# Shaping a nanobody against a BrnT family toxin

The nanobody covered a mixed surface on a bacterial BrnT family toxin: largely nonpolar strands, a polar loop, and a helix bearing charged and aromatic side chains. All structures and binding outcomes described here were predicted by computer rather than measured.

Target: MVRTHFDWDDGNWPKCGKHGVSPEEIEYALVNEPLIAPDQRHSADEERLIAIGHNAEGRAMFVAITYRRKGNVEVIRPISARYMHAKELKRYAPYSSRT

Starting nanobody: QVQLVESGGGLVQPGGSLRLSCAASGFTISTYSMGWYRQAPGKQRELVARFYTERLTEYADSVKGRFTISGDNAKNTVYLQMNSLKPEDTAVYYCNAYSIDSYDPGKFEDYWGQGTQVTVSS

A model of the two together, with the target as the first chain:
Amino acid sequence: MVRTHFDWDDGNWPKCGKHGVSPEEIEYALVNEPLIAPDQRHSADEERLIAIGHNAEGRAMFVAITYRRKGNVEVIRPISARYMHAKELKRYAPYSSRT
Amino acid sequence: QVQLVESGGGLVQPGGSLRLSCAASGFTISTYSMGWYRQAPGKQRELVARFYTERLTEYADSVKGRFTISGDNAKNTVYLQMNSLKPEDTAVYYCNAYSIDSYDPGKFEDYWGQGTQVTVSS
């Protein structure tokens, strides 16, 4: 499989990790079958998506992302990330093995 | 009052084409993750294609290069263009939509259409 490319710079890191998550956790959640949807609350300036996934220890994560073009390649740009509470996860169980 | 209405299914020869439509009402498709699933007799429902944005789509390996998902925001409709159809594409095709609220992720909502039959046979 082709590795997913991530866009990290001073504009989004360490700001993206201010709630205590690491870049490695964020990247793991985004390449391991996340549940993705458009962000209903986003502005029109840049498309924003929400991803729900988990880190390697199985801890659920909520990650806001956008896409950027670098040359001819679309890359994933994490914007913010946090762990999720158990009460937030109840409705996602039918999609836990997405695809 | 949310509805997803599929159309465009039917009987087609191998190698033929069909275009499925999913007309949505009660929400704007650009704010939802829109997808097509299929279920053949005796098999589990499987993802065929998902449309997140014009820049982010997802396909099952078995349909890559043959099927294209697209959206028309003006008509609030998602399409599945199916080319080079094979007998193993025979299934009921379902439209699916879900959203994630960034301020309250626990209010996950999802919807399914009633399905449209696609039959590929000589």

Residues are numbered sequentially along each chain, without an antibody numbering scheme. Each round mutated the parent sequence, meaning the best binder up to that point.

## Round 1

Binder mutations Arg55→Leu and Gly106→Ser replaced a CDR2 arginine that grazed target Glu47 and Glu74 and a CDR3 glycine that grazed target Glu88 and Arg91. Computed affinity improved, and both were kept.

Leu55 packed against target Arg69 and formed a backbone hydrogen bond with it, while Ser106 made little contact. Removing a positive charge near Arg69 may have helped, although neither mutation was tested alone.

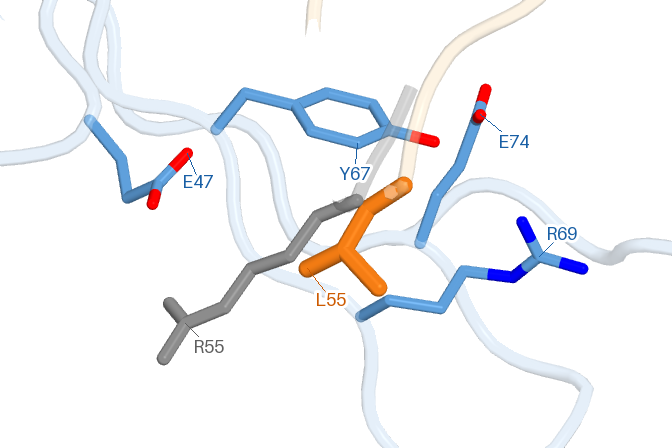
Arg55→Leu near target Glu47, Tyr67, Arg69 and Glu74, with the old side chain gray, the new one orange and target residues blue. Here and below, any dashes link polar atoms that lie close in one sampled model; the text counts only contacts that most of the models share.

## Round 2

Ser30→Asp altered a CDR1 residue that only brushed target Pro38. The variant's predicted binding fell far below the parent's.

Asp30 found no stable partner, the binder shifted, and its Asn96 stopped packing on target Tyr95. Local contacts did not explain so large a loss.

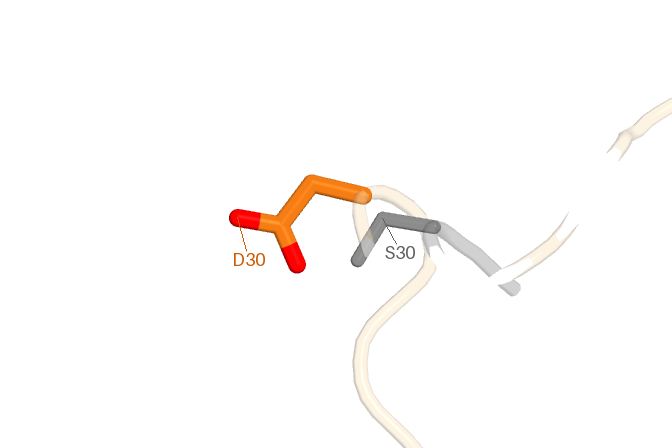
Ser30→Asp, with no target residue close enough to be drawn.

## Round 3

Tyr98→Ile removed a binder ring that packed on target Leu35, Ala37 and Tyr95 and hydrogen-bonded to the Ile36 backbone. With isoleucine in place, the binder was expected to bind better, and this became the parent sequence.

Ile98 retained only the Tyr95 contact, but binder Ser33 took over the hydrogen bond, and binder Arg50 and Tyr52 gained packing on target Leu35 and Pro38. The smaller side chain probably let its neighbors settle against the target.

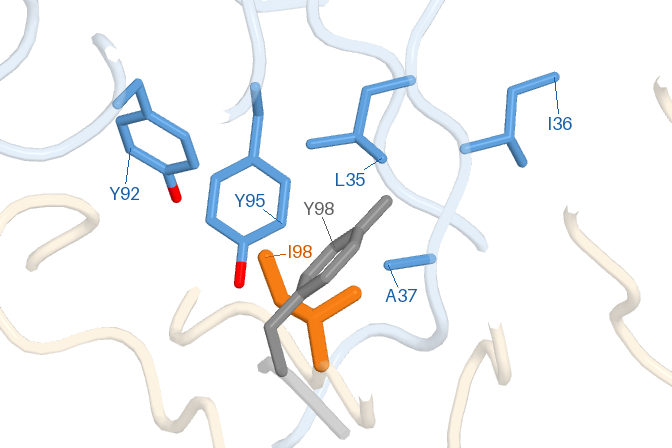
Tyr98→Ile near target Leu35, Ile36, Ala37 and Tyr95.

## Round 4

Arg50→Met, Leu55→Val, Ile98→Leu and Pro105→Ile changed binder residues that had touched, respectively, target Leu35, Arg69, Tyr95, and the group of Phe62, Glu88 and Tyr92. Relative to the parent, they weakened the modelled association.

The binder docked differently, with Met50 and Leu98 on the target helix, Val55 on target Leu35 and Ala37, and Ile105 on target Arg82. No single cause could be assigned.

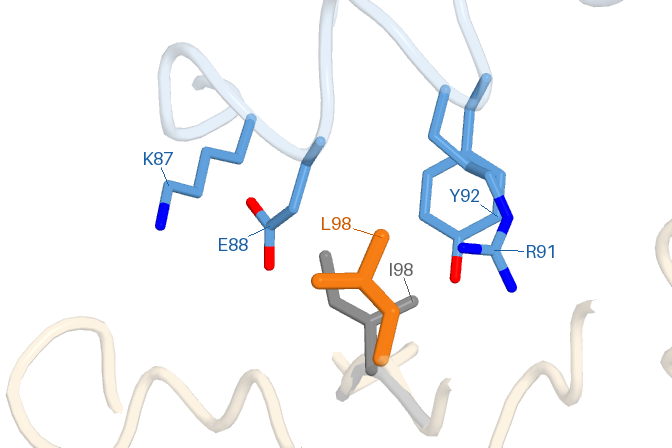
Ile98→Leu near target Glu88, Arg91 and Tyr92, with the old binder laid onto the new pose.

## Round 5

Ile100→Phe enlarged a binder residue that packed on target Ala37, Ile50, Ile52, Phe62 and Tyr92 and formed backbone hydrogen bonds with Pro38 and Gln40. Predicted binding was essentially unchanged, so the parent stayed.

Phe100 kept those bonds and traded target Phe62 and Tyr92 for Leu35. This hydrophobic patch apparently accepted either nonpolar shape.

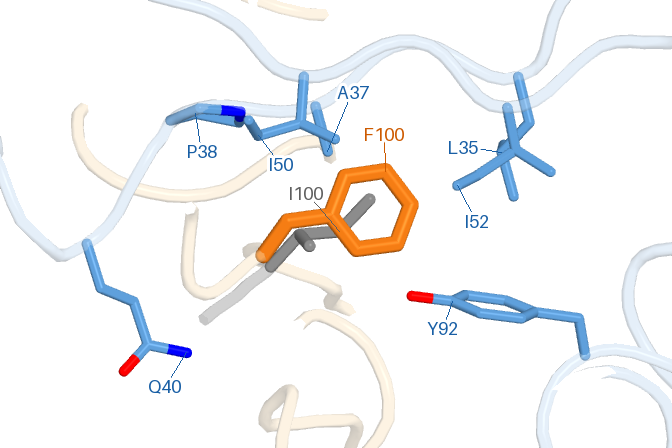
Ile100→Phe among target Leu35, Ala37, Ile50 and Ile52.

## Round 6

Leu55→Ile, Leu56→Met, Ile98→Leu and Ser99→Gly altered binder contacts with target Arg69, Tyr67, Tyr95 and Gln40, respectively. In silico, affinity declined sharply.

Ile55 moved to target Tyr67, Met56 reached Ile36, and Leu98 added Leu35 and Ala37. Gly99, however, lost the packing and backbone hydrogen bond to target Gln40. Glycine may have loosened CDR3, though its effect was not isolated.

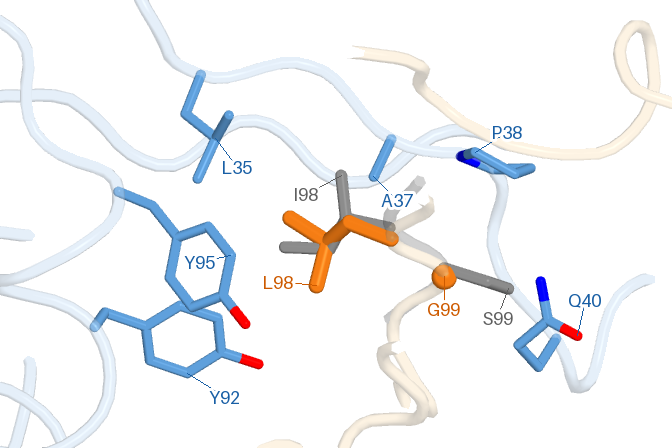
Ile98→Leu and Ser99→Gly near target Leu35, Ala37, Gln40 and Tyr95.

## Round 7

Leu55→Phe, Leu56→Arg, Ile100→Tyr and Asp101→Asn changed binder residues that had rested on target Arg69, Tyr67 and the hydrophobic patch, and one that formed a salt bridge with Arg41. The variant was predicted to underperform the parent by a wide margin.

Phe55 met target Tyr67, and Arg56 paired with target Glu74. Tyr100 covered less of the patch, and neutral Asn101 could not keep the salt bridge. Either loss could have outweighed the new ion pair.

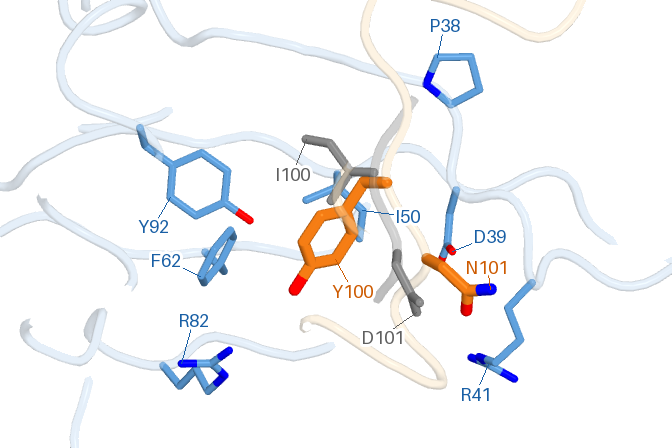
Ile100→Tyr and Asp101→Asn near target Arg41, Ile50 and Phe62.

## Round 8

Asp110→Lys reversed the charge of a binder residue that formed a salt bridge with target Arg91 and both packed on and hydrogen-bonded to Tyr95. With lysine there, expected binding was far worse.

No reliable pose emerged, so new contacts could not be read. Repulsion from target Arg91, replacing an attraction, was the likely cause.

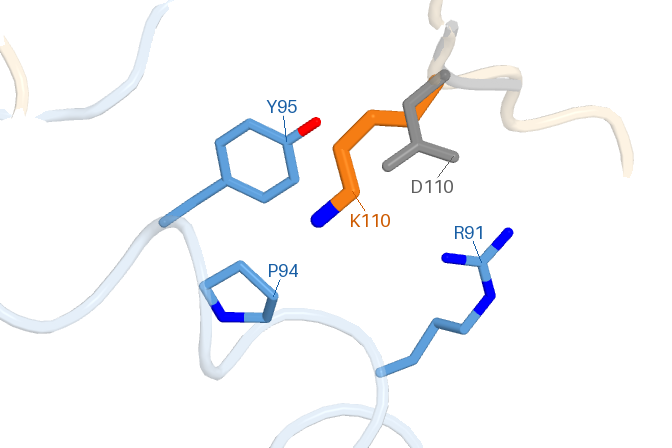
Asp110→Lys near target Arg91 and Tyr95, with the variant laid onto the earlier pose.

## Round 9

Ile98→Trp, Asp101→Asn, Pro105→Met and Ser106→Gln changed binder residues touching target Tyr95, Arg41, and the region around Phe62, Lys87, Glu88 and Tyr92. Together they greatly weakened the predicted association.

Trp98 lay on target Leu35 and Ala37 instead of Tyr95, and Gln106 kept only Lys87. Asn101 again lacked the salt bridge, and Met105 lacked the backbone hydrogen bond to target Tyr92. Several losses probably combined.

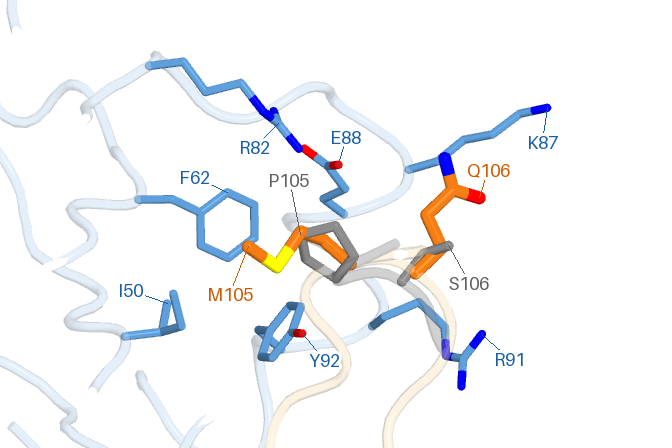
Pro105→Met and Ser106→Gln near target Phe62, Lys87, Glu88 and Tyr92.

## Round 10

Leu56→Met, Ile100→Phe, Ser106→Gly and Glu109→Tyr changed binder residues that packed, respectively, on target Tyr67, the hydrophobic patch, Lys87 with Glu88, and Gln40. Modelled binding improved, and all four were carried forward.

Met56 spanned target Ile36, Leu49 and Tyr67. Phe100 occupied the patch, Tyr109 lay on target Gln40, and the restored Gly106 made little contact. Binder Thr31 also gained a backbone hydrogen bond to Gln40. Methionine's wider reach was a plausible contributor, but only Phe100 had been tested alone, without gain.

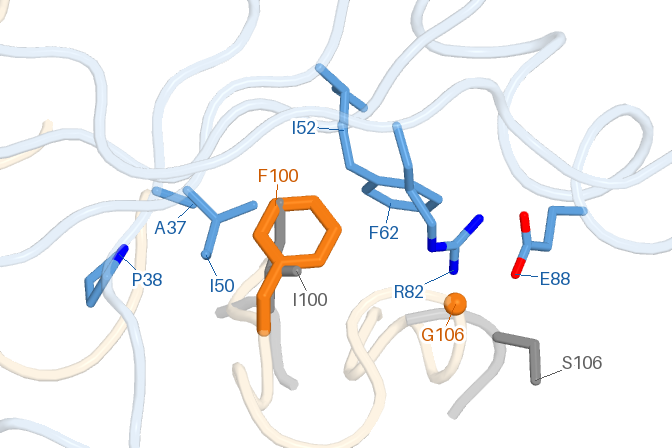
Ile100→Phe and Ser106→Gly near target Ala37, Ile50, Ile52, Phe62 and Glu88.

## Round 11

Tyr59→Leu and Asn96→Trp replaced one binder residue with no lasting target contact and another that packed on and hydrogen-bonded to target Tyr95. Computed affinity declined relative to the parent.

Leu59 remained free of the target. Trp96 kept both interactions and added target Leu35, but binder Phe100 lost target Phe62. The bulky indole may have disturbed the packing nearby.

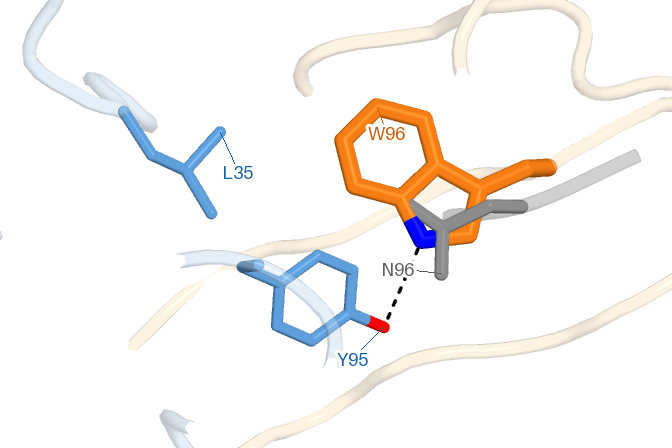
Asn96→Trp beside target Leu35 and Tyr95.

## Round 12

Thr31→Lys, Arg50→Asn, Tyr59→Ser and Tyr103→Trp altered the binder's partners for target Gln40 and Leu35, the noncontacting position 59, and a ring lying on target Arg41. Predicted binding fell well short of the parent's.

Lys31 and Trp103 preserved the old contacts, and Ser59 made none. The short Asn50 scarcely reached target Leu35, and binder Phe108 lost target Phe62. These changes only partly explained the drop.

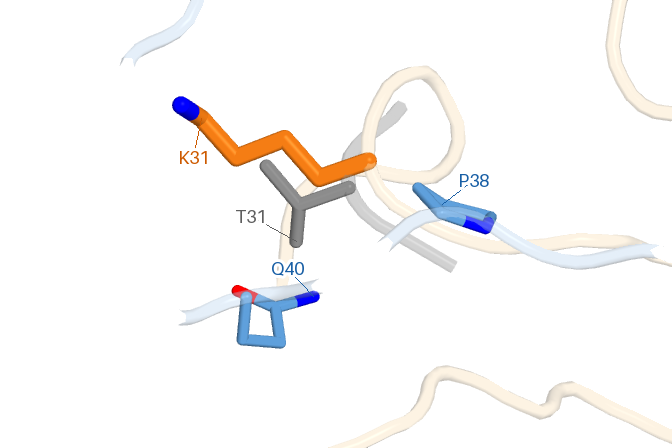
Thr31→Lys beside target Pro38 and Gln40.

## Round 13

Tyr52→Lys, Met56→Leu, Ile98→Tyr and Gly106→Ala changed binder residues that covered target Pro38, Ile36, Leu49, Tyr67, Leu35 and Tyr95, plus a glycine with little contact. The resulting binder was expected to bind much worse.

Lys52 hardly met the target, Leu56 kept only Tyr67, and Tyr98 exchanged Leu35 for Ala37. Ala106 gained a backbone hydrogen bond to target Arg91, which presumably could not offset the lost nonpolar packing.

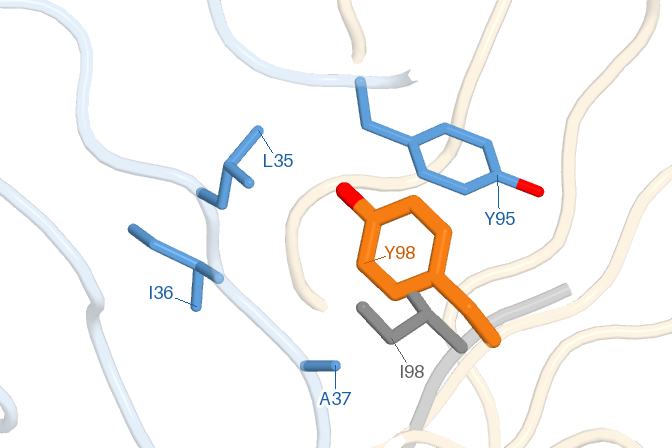
Ile98→Tyr near target Leu35, Ala37 and Tyr95.

## Round 14

Ile98→Leu reshaped the binder side chain lying between target Leu35 and Tyr95. It did not appreciably alter the modelled association, and isoleucine was retained.

Leu98 kept both contacts and added target Ala37. Either medium aliphatic residue seemed to fit, suggesting that leucine alone did not explain rounds 4 and 6.

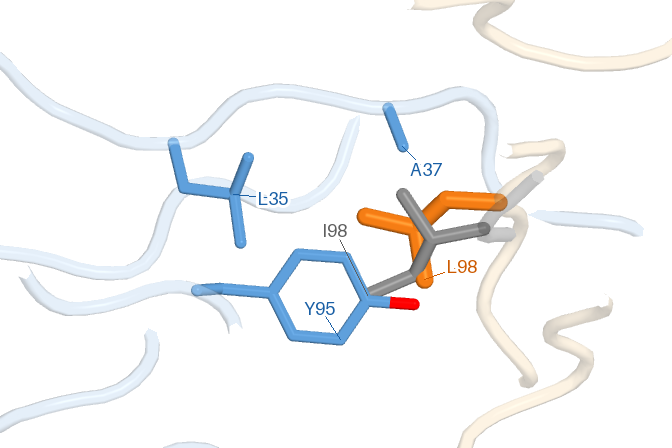
Ile98→Leu beside target Leu35, Ala37 and Tyr95.

## Round 15

Thr31→Arg, Tyr32→His, Arg50→Gln and Tyr103→Leu changed binder residues that, respectively, bonded to target Gln40, skimmed Pro38 and Gln40, packed on Leu35, and packed on Arg41. Predicted binding was greatly reduced.

Gln50 and Leu103 kept their partners, and His32 packed on target Ala37 and Pro38. Arg31 left Gln40 for salt bridges with target Glu47 and Glu74, while binder Leu55 and Asn96 lost their packing. The new ion pairs may have pulled the binder out of position.

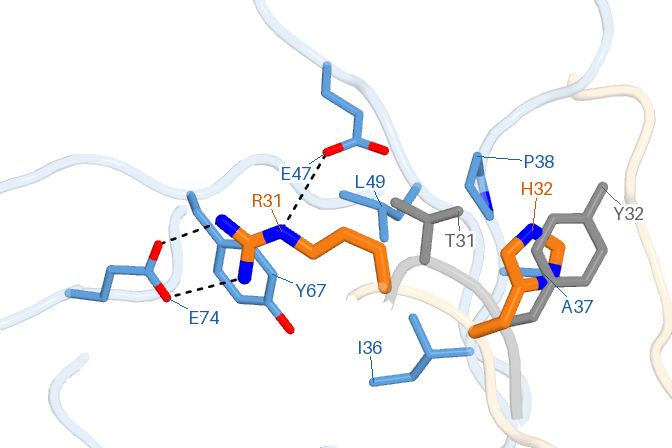
Thr31→Arg and Tyr32→His near target Pro38, Glu47 and Glu74, with the old binder laid onto the new pose.

## Round 16

Phe108→Tyr added a hydroxyl to a binder ring nestled among target Phe62, Arg91, Tyr92 and Tyr95. In silico, affinity dropped steeply.

Tyr108 gained a hydrogen bond to the target Arg91 backbone but lost Phe62 and Tyr92, and binder Asn96 let go of target Tyr95. The site probably could not accommodate the hydroxyl without displacing the ring.

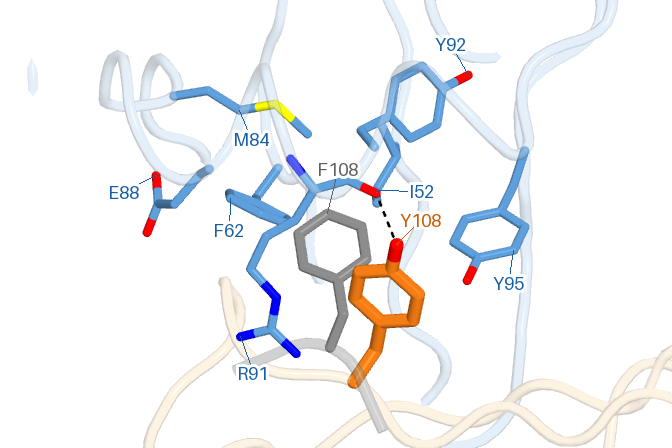
Phe108→Tyr among target Phe62, Arg91, Tyr92 and Tyr95.

## Round 17

Ile98→Gln and Ser102→Val replaced binder residues that packed on target Leu35 and Tyr95 and hydrogen-bonded to Asp39, respectively. The variant's modelled binding lagged far behind the parent's.

The pose shifted, and Gln98 made almost no contact. Val102 packed on target Ala37, Asp39 and Ile50 but lost the hydrogen bonds. Both were plausibly mismatches: a polar group on a greasy surface, and a nonpolar one beside a carboxylate.

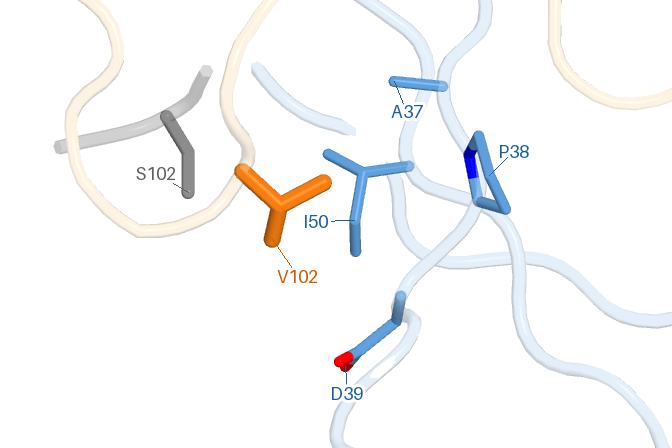
Ser102→Val near target Ala37, Asp39 and Ile50, with the old binder laid onto the new pose.

## Round 18

Phe100→Tyr, Ser102→Ala, Gly106→Pro and Phe108→Tyr altered the binder's two phenylalanines on target Phe62, its hydrogen-bond partner for target Asp39, and a flexible, lightly contacting position. With these in place, expected binding was far poorer.

The complex could not be modelled with confidence. Tyr108 had already been costly alone, and the other three mutations may have added to that cost.

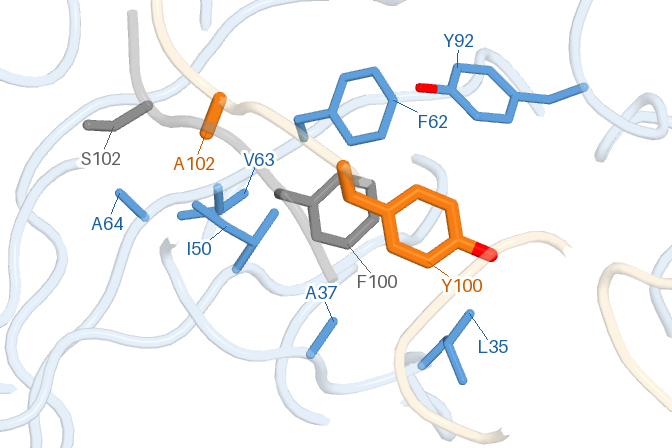
Phe100→Tyr and Ser102→Ala near target Ala37, Ile50, Phe62 and Tyr92.

## What the predictions favored

The best design came from round 10. It differed from the start by Arg55→Leu, Leu56→Met, Tyr98→Ile, Ile100→Phe and Glu109→Tyr, and was predicted to bind far better, with a confidently modelled interface.

Final nanobody: QVQLVESGGGLVQPGGSLRLSCAASGFTISTYSMGWYRQAPGKQRELVARFYTELMTEYADSVKGRFTISGDNAKNTVYLQMNSLKPEDTAVYYCNAISFDSYDPGKFYDYWGQGTQVTVSS

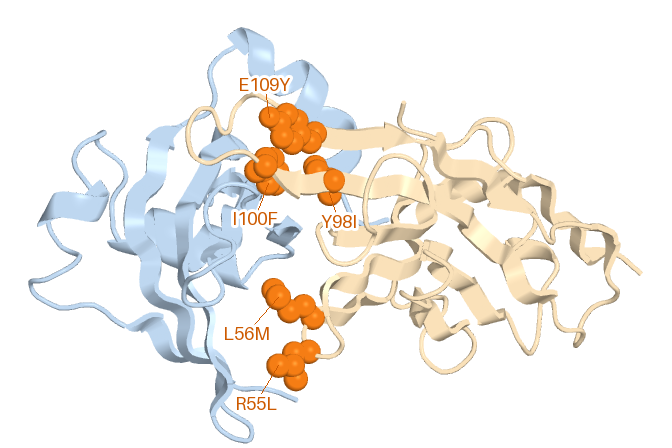
The final complex, with the target pale blue, the binder pale orange and side chains differing from the start as orange spheres.

CDR3 carried most of the interface. The predictions favored isoleucine or leucine at binder position 98, against target Leu35 and Tyr95; isoleucine or phenylalanine at 100, on the patch around target Ile50 and Ile52; and phenylalanine at 108, between target Phe62 and the helix. Binder Asp110 supplied a negative charge for target Arg91.

Evidence from combined mutations was less direct. It favored keeping binder Asp101 opposite target Arg41, and small polar residues at 96, 99 and 102 for target Tyr95, Gln40 and Asp39. In CDR2 it favored Tyr52, Leu55 and Met56, packed across target Ile36, Pro38, Leu49, Tyr67 and Arg69.

The clearest binder changes to avoid were lysine at 110, tyrosine at 108, aspartate at 30 and, less severely, tyrosine at 98. New hydrogen bonds or salt bridges were not favored when they came at the expense of established packing.